# Mutations in an antibody Fv designed against GreA

The target was transcription elongation factor GreA from Sphingobacteriales.

Target sequence: MKIAQLILSKNDFELLQNHLNLSTKLSEFNKKKLSMELKTARVLKSEDMPGDVVSENSYVEIEDTESGQKYNFILVSPNKADYKTNKLSVLAPIGVALLGYRPGIVVDWEMPTGLRTFRIVSVKRTTELESEQ

Starting Fv, numbered sequentially along each chain: VH: QVQLVQSGAEVKKPGSSVKVSCKASGGSFRKYNIHWVRQAPGQGLEWMGIILTRYDEAYYNQRFKGRVTITADESTSTAYMELSSLRSEDTAVYYCARNSNEIKNEFVIAVWGQGTLVTVSS VL: DIVMTQTPLSLSVTPGQPASISCRSSQSLVKSDGTNLLHWYLQKPGQSPQLLIYEASNRFSGVPDRFSGSGSGTDFTLKISRVEAEDVGVYYCMQDLESPDTFGQGTKLEIK

Predicted starting complex, target first:
Amino acid sequence: MKIAQLILSKNDFELLQNHLNLSTKLSEFNKKKLSMELKTARVLKSEDMPGDVVSENSYVEIEDTESGQKYNFILVSPNKADYKTNKLSVLAPIGVALLGYRPGIVVDWEMPTGLRTFRIVSVKRTTELESEQ
Amino acid sequence: QVQLVQSGAEVKKPGSSVKVSCKASGGSFRKYNIHWVRQAPGQGLEWMGIILTRYDEAYYNQRFKGRVTITADESTSTAYMELSSLRSEDTAVYYCARNSNEIKNEFVIAVWGQGTLVTVSS
Amino acid sequence: DIVMTQTPLSLSVTPGQPASISCRSSQSLVKSDGTNLLHWYLQKPGQSPQLLIYEASNRFSGVPDRFSGSGSGTDFTLKISRVEAEDVGVYYCMQDLESPDTFGQGTKLEIK
């Protein structure tokens, strides 16, 4: 299995590590994948995070490679999630699958509804979105 | 067009758990948000939570958080609601419900399952 | 939580006569785009609820035109221009502006 090197903020790394250690919902496939990814992850300070890497407070566009269906959302801390305004928790299945990846990468993740494969189309910081308005 | 068919009535003891199923038939399950709503005997309606099937992400009424788990299985087009640590006041009819593609607002509850009676008694 | 209050709690109506049900919310249900996130349901005896009116005034598919909804902000009304026997049941208003979704306590409609 070839695993991409994740680029994670310290906060996001800690969130994923705690999720791996404490979650009873992760499939064996996801546990192995996430464990390997965290062992080789590049951990940066928040101010050093590249703007095109999926992190907390990223606006993300993805494509499901099987159906071609496109989605977009903002990743937020769990206590700020609000599905009616398209703000998804970083600990939601889709958030856990995508943290630390860059555009153009195809990610496999075993969702509760089955194995899914996503292509990351674009990533922007929410502060970048605000300044563009 | 897509109907929701729920599992049959259950009788449970206090402290146990119940898992109610909600099968979508006649179309793609991934297009819909599935809500769970309950109704105690002679009482009104109480929203329990929702699952957004496109993200496999559930959201809960805070009054139930910690006792309610909402999930979905796309391979069988079935949503589930599990309520744990049952009490006598959890005796109710439990409904699943979905939005309609005819309504732009995807969060409007439009189509309901037939309901599942859960009776909690010692 | 947004509290939804219906009046009256019970109605007894002679067939062919009009009926009116009021719903008041504890805060405005107007979304930023001007949409009122208030919906009406009918639960007939022994049945699941069914959607009648969505977003204050829009009839759902298959709902007879004798049903109409109006109102804005915190005050909403469901009207039935001529009550028929099949309209018997409990009527609920519901808001989905803020989570959790909340329902009114219901208005039981009976035929005299």

All structures and binding effects described here, however plausible, were computed rather than measured.

## Heavy Y55F/Y59F and light D96I

The combination of heavy Y55F/Y59F and light D96I is expected to enhance affinity, and it became the template. In CDR-H2, heavy Phe55 still lay against target Tyr71, Phe73 and Leu88 but lost a hydrogen bond to the Asn72 backbone, while heavy Phe59 stayed on target Tyr83. In CDR-L3, light Ile96 preserved a backbone hydrogen bond to target Lys84. These contacts did not explain the gain.

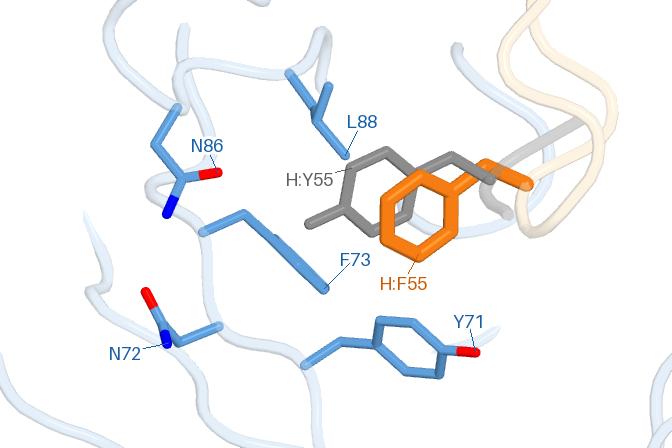
Heavy Y55F, with the old side chain gray, the new one orange, and target Tyr71, Asn72, Phe73 and Leu88 blue. In every panel, a dashed line is a polar contact in that particular model; the discussion ignores those that don't recur across predictions.

## Light D101S

Light D101S is expected to reduce affinity greatly. Asp101 in CDR-L3 had formed a salt bridge with target Lys84, and the mutant could not be placed reliably, probably because a short, neutral serine could not replace that charge pair.

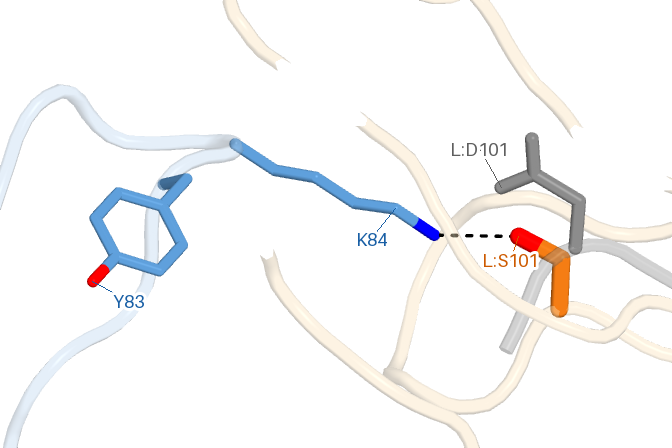
Light D101S beside target Tyr83 and Lys84.

## Heavy F59Y and light I96D

Reverting two positions with heavy F59Y and light I96D is expected to leave affinity about the same, so the template was retained. Either heavy-chain ring contacted target Tyr83. Light residue 96 bonded to target Lys84 through its backbone, which may explain why both isoleucine and aspartate served.

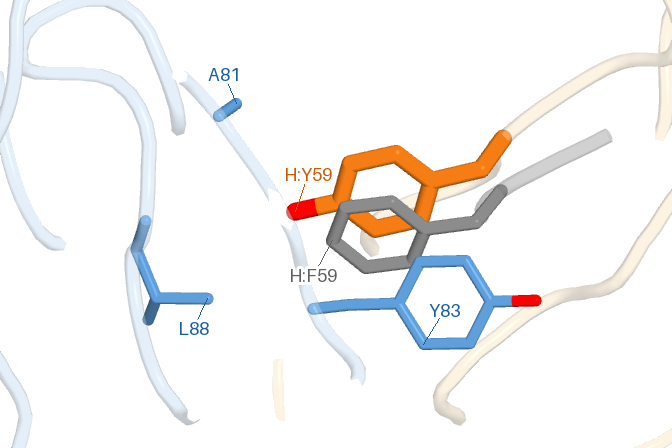
Heavy F59Y with target Ala81, Tyr83 and Leu88.

## Heavy F59Y

No appreciable change in affinity is expected from heavy F59Y alone. Contact with target Tyr83 persisted, suggesting that the hydroxyl added little to the ring. The template kept heavy Phe59.

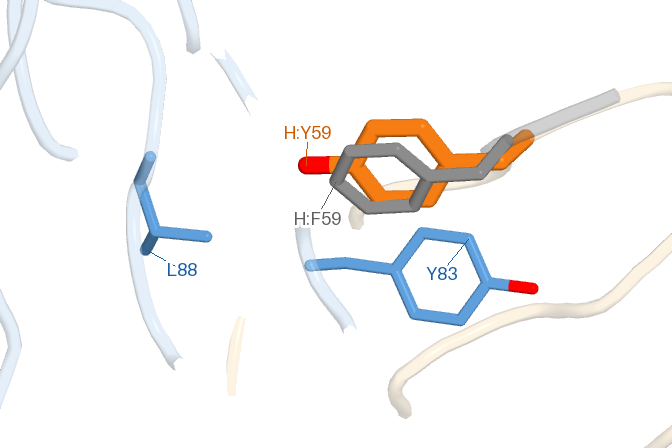
Heavy F59Y near target Tyr83 and Leu88.

## Heavy F55Y/F59Y

Heavy F55Y/F59Y is expected to roughly match the template in affinity and was not adopted. Heavy residue 55 remained against target Tyr71, Phe73 and Leu88, and heavy residue 59 against target Tyr83. The original hydrogen bond to target Asn72 did not return.

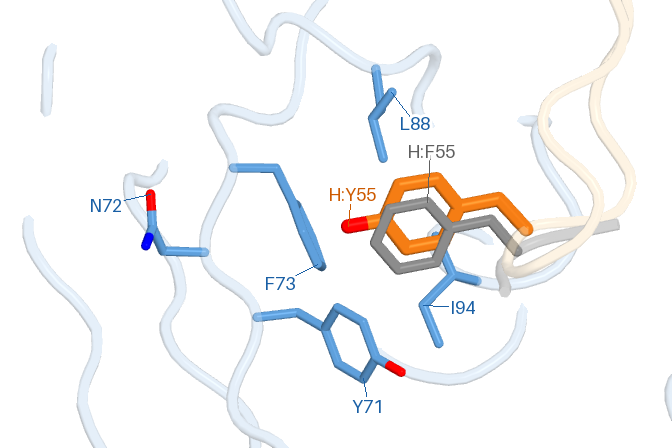
Heavy F55Y among target Tyr71, Asn72, Phe73, Leu88 and Ile94.

## Heavy I50N/E57F/F59L

Heavy I50N/E57F/F59L, all in CDR-H2, is expected to reduce affinity sharply. In the template, heavy Ile50 and Phe59 contacted target Tyr83, and heavy Glu57 touched target Ala92. The mutant gave no dependable model of the complex. Adding a polar amide and removing a ring may have spoiled the nonpolar seat for target Tyr83, although no mutation was isolated.

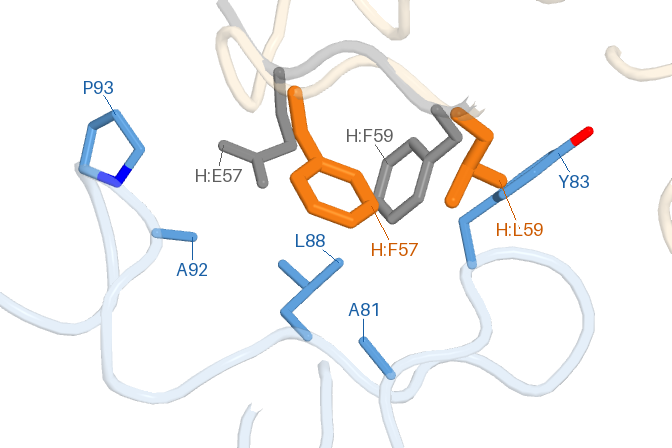
Heavy E57F/F59L overlaid on the template's pose, with target Tyr83, Leu88 and Ala92.

## Heavy R54Q

Affinity is expected to remain essentially unchanged with heavy R54Q, which was not carried forward. Glutamine at this CDR-H2 position kept the contact with target Tyr71 but lacked the arginine's backbone hydrogen bond to target Arg116. Neither that bond nor the positive charge appeared essential.

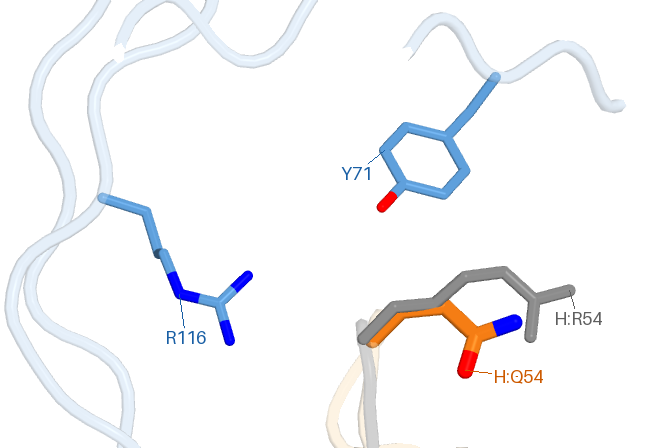
Heavy R54Q with target Tyr71 and Arg116.

## Light I96F

Reduced affinity is expected for light I96F. Ile96 had bonded to target Lys84 through its backbone, whereas the mutant's binding mode was uncertain. Since aspartate and isoleucine were both tolerated, the bulkier ring may have disturbed this part of CDR-L3.

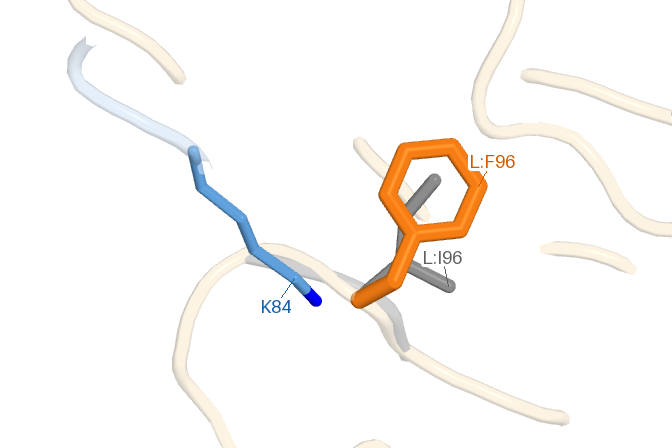
Light I96F overlaid on the template's pose, beside target Lys84.

## Heavy E57D and light S99Y/D101G

Together, heavy E57D and light S99Y/D101G are expected to reduce affinity substantially. Heavy Glu57 had rested on target Ala92, while light Ser99 grazed target Lys84 and light Asp101 paired with its charge. No convincing complex emerged. Losing the salt bridge was a plausible cause, given light D101S, but the other mutations could have contributed.

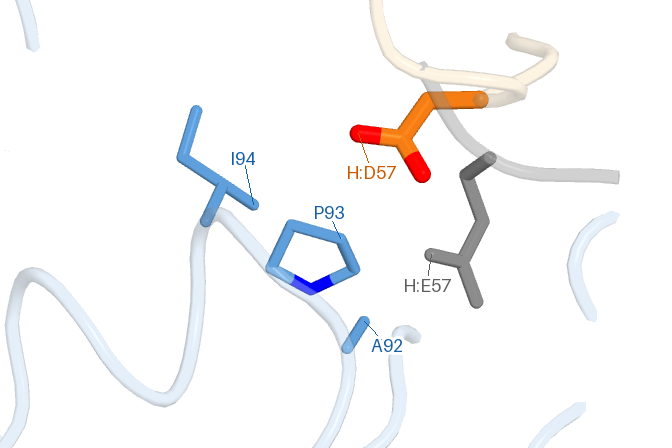
Heavy E57D near target Ala92, Pro93 and Ile94.

## Heavy I50R/R54L and light D101E

For heavy I50R/R54L with light D101E, a large reduction in affinity is expected. The replaced residues had engaged target Tyr83, Tyr71, Arg116 and Lys84, and the mutant lacked a well-defined position on the target. Heavy Arg50 may have forced bulk and charge against target Tyr83, or the longer light Glu101 may have misplaced its carboxylate. These effects were not separated.

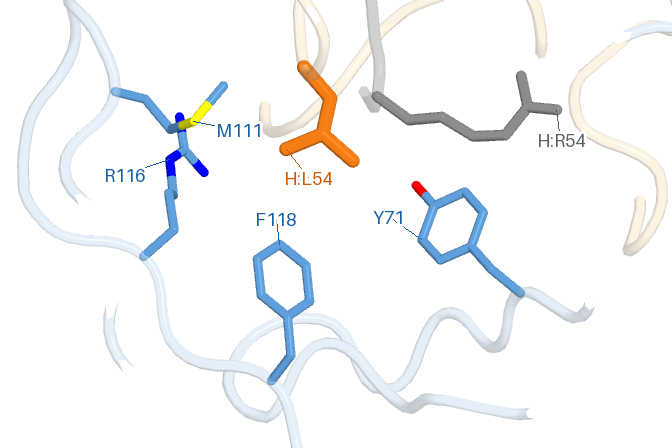
Heavy R54L with target Tyr71, Met111, Arg116 and Phe118.

## Heavy E57Y/F59Y and light I96D

Heavy E57Y/F59Y with light I96D is expected to have little effect on affinity, and the template stood. Heavy Tyr57 reached target Leu88 and Ser89 as well as Ala92. Heavy Tyr59 added contacts with target Ala81 and Asp82 and a hydrogen bond to the Lys87 backbone. Light Asp96 kept the backbone bond to target Lys84, and light Asp101 gained a hydrogen bond to target Tyr83. Why the broader interface brought no predicted benefit was unclear.

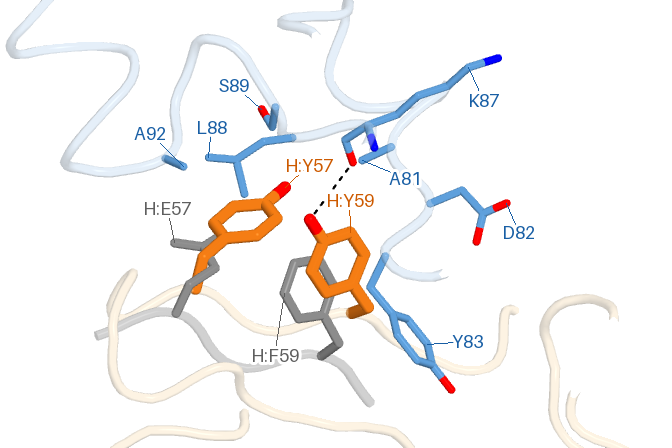
Heavy E57Y/F59Y with target Ala81, Asp82, Tyr83, Lys87, Leu88, Ser89 and Ala92.

## Light D101W

Light D101W is expected to reduce affinity severely. A bulky, uncharged indole replaced the salt-bridge partner of target Lys84, and no trustworthy binding mode was found. The similar results for small serine and large tryptophan pointed to the missing carboxylate rather than size alone.

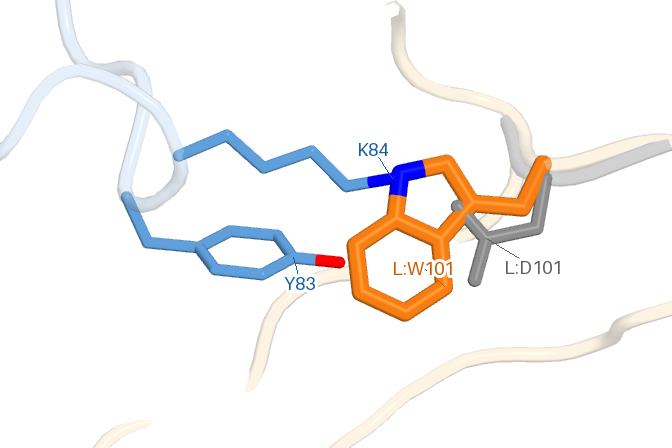
Light D101W overlaid on the template's pose, with target Tyr83 and Lys84.

## Heavy R54Y/F55Y

Enhanced affinity is expected from heavy R54Y/F55Y, which became the new template. Heavy Tyr54 kept the contact with target Tyr71, hydrogen-bonded to Asp64, and lay against Arg116 in place of the earlier backbone bond. Heavy Tyr55 added target Ile94 to its partners. Nearby, heavy Glu57 met target Leu88 and bonded to the Ser89 backbone, and heavy Phe59 reached target Asp82.

A neutral ring with a hydroxyl plausibly suited this aromatic and charged surface of the target's strands. The earlier neutral result for heavy F55Y/F59Y hinted that Tyr54 mattered more, but R54Y was never examined alone.

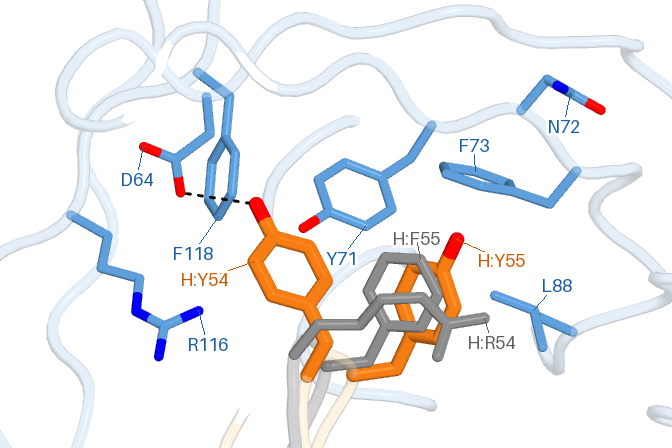
Heavy R54Y/F55Y with target Asp64, Tyr71, Phe73, Leu88 and Arg116.

## Heavy I50V/Y54A/F107E

Relative to the new template, heavy I50V/Y54A/F107E is expected to reduce affinity greatly. Heavy Val50 still touched target Tyr83, but heavy Ala54 kept only target Tyr71, losing Asp64 and Arg116. In CDR-H3, heavy Glu107 traded the phenylalanine's contact with target Tyr83 for a salt bridge to Lys84. Heavy Glu57 also parted from target Leu88. The new charge pair apparently could not offset the lost packing and hydrogen bond.

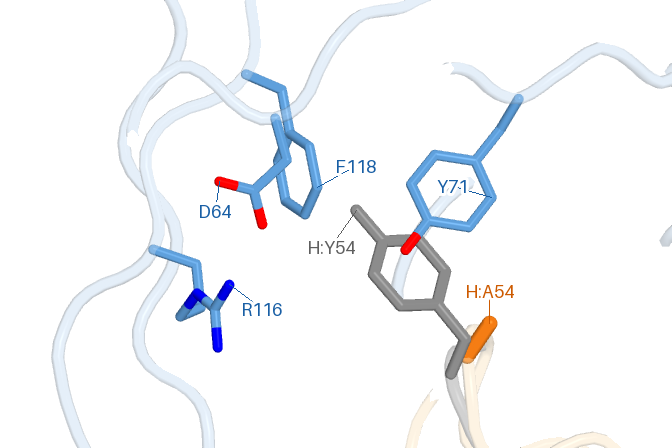
Heavy Y54A with target Asp64, Tyr71, Arg116 and Phe118.

## Heavy E57Y

On its own, heavy E57Y is expected to enhance affinity, and it entered the template. Glu57 had contacted target Leu88 and Ala92 and hydrogen-bonded to the Ser89 backbone, whereas heavy Tyr57 simply rested on target Ser89 and Ala92. Covering these small residues with a ring may have cost less than partly burying a carboxylate. The same mutation had appeared earlier in a neutral combination, so its benefit seemed to depend on context.

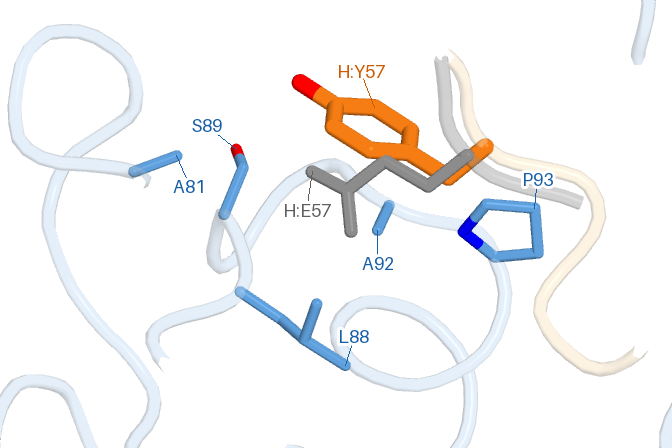
Heavy E57Y near target Leu88, Ser89, Ala92 and Pro93.

## Heavy R30I/Y54F

The heavy R30I/Y54F mutant is expected to have reduced affinity and was not kept. Heavy Arg30 in CDR-H1 had formed a salt bridge with target Asp64, despite the like charge of Arg116 nearby; isoleucine only brushed target Thr113 and Arg116. Heavy Phe54 stayed against target Tyr71 and Phe118 but lost the tyrosine's hydrogen bonds and packing with Asp64 and Arg116. Both mutations removed polar links to target Asp64, so either could have been responsible.

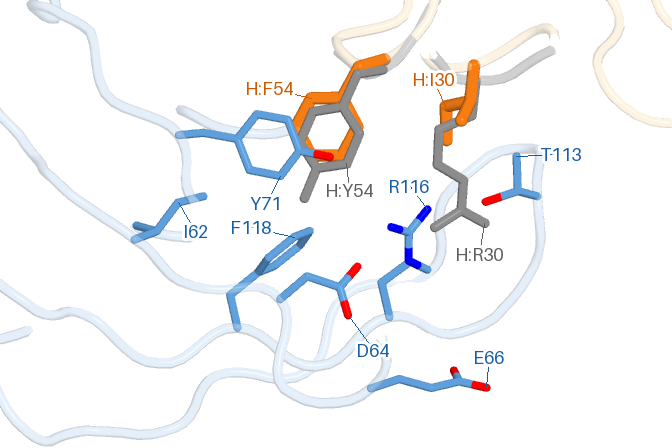
Heavy R30I/Y54F with target Asp64, Tyr71, Thr113, Arg116 and Phe118.

## Heavy R54Y/E57Y/Y59F and light D96I

The best design overall carried heavy R54Y/E57Y/Y59F and light D96I. This combination is expected to enhance affinity greatly over the starting Fv, although its interface was modelled with only moderate confidence.

Final Fv: VH: QVQLVQSGAEVKKPGSSVKVSCKASGGSFRKYNIHWVRQAPGQGLEWMGIILTYYDYAFYNQRFKGRVTITADESTSTAYMELSSLRSEDTAVYYCARNSNEIKNEFVIAVWGQGTLVTVSS VL: DIVMTQTPLSLSVTPGQPASISCRSSQSLVKSDGTNLLHWYLQKPGQSPQLLIYEASNRFSGVPDRFSGSGSGTDFTLKISRVEAEDVGVYYCMQILESPDTFGQGTKLEIK

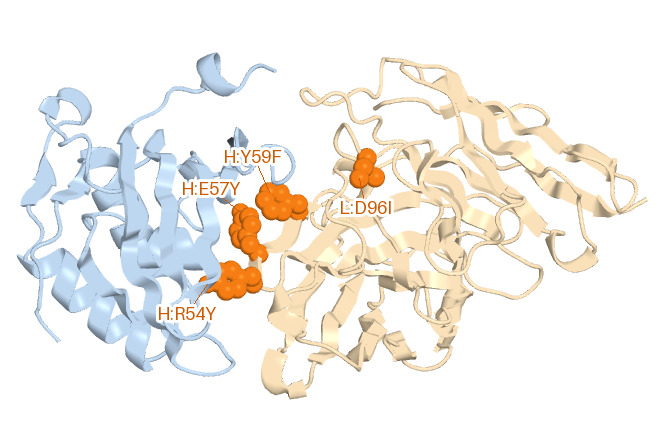
The final complex, with GreA pale blue, the Fv pale orange, and side chains that differ from the start as orange spheres.

## What the predictions favored against GreA

At the target's Tyr83–Lys84 loop, the predictions favored aspartate at light 101 to pair with the lysine, and nonpolar or aromatic side chains around the tyrosine, supplied by heavy Trp47, Ile50, Leu52, Phe59 and Phe107. Tyrosine also served at heavy 59, and light 96 accepted isoleucine or aspartate.

Across the neighboring strands, they favored an aromatic CDR-H2: tyrosine at heavy 54 to meet target Asp64, Tyr71 and Arg116, tyrosine or phenylalanine at heavy 55 against target Tyr71, Phe73 and Leu88, and tyrosine at heavy 57 over target Ser89 and Ala92. Heavy Arg30 gave target Asp64 a charged partner.

The predictions argued against removing the carboxylate at light 101 or placing phenylalanine at light 96. Less directly, combined mutants cautioned against polar or charged residues at heavy 50, removing the rings at heavy 54 and 107, and giving up the polar contacts with target Asp64.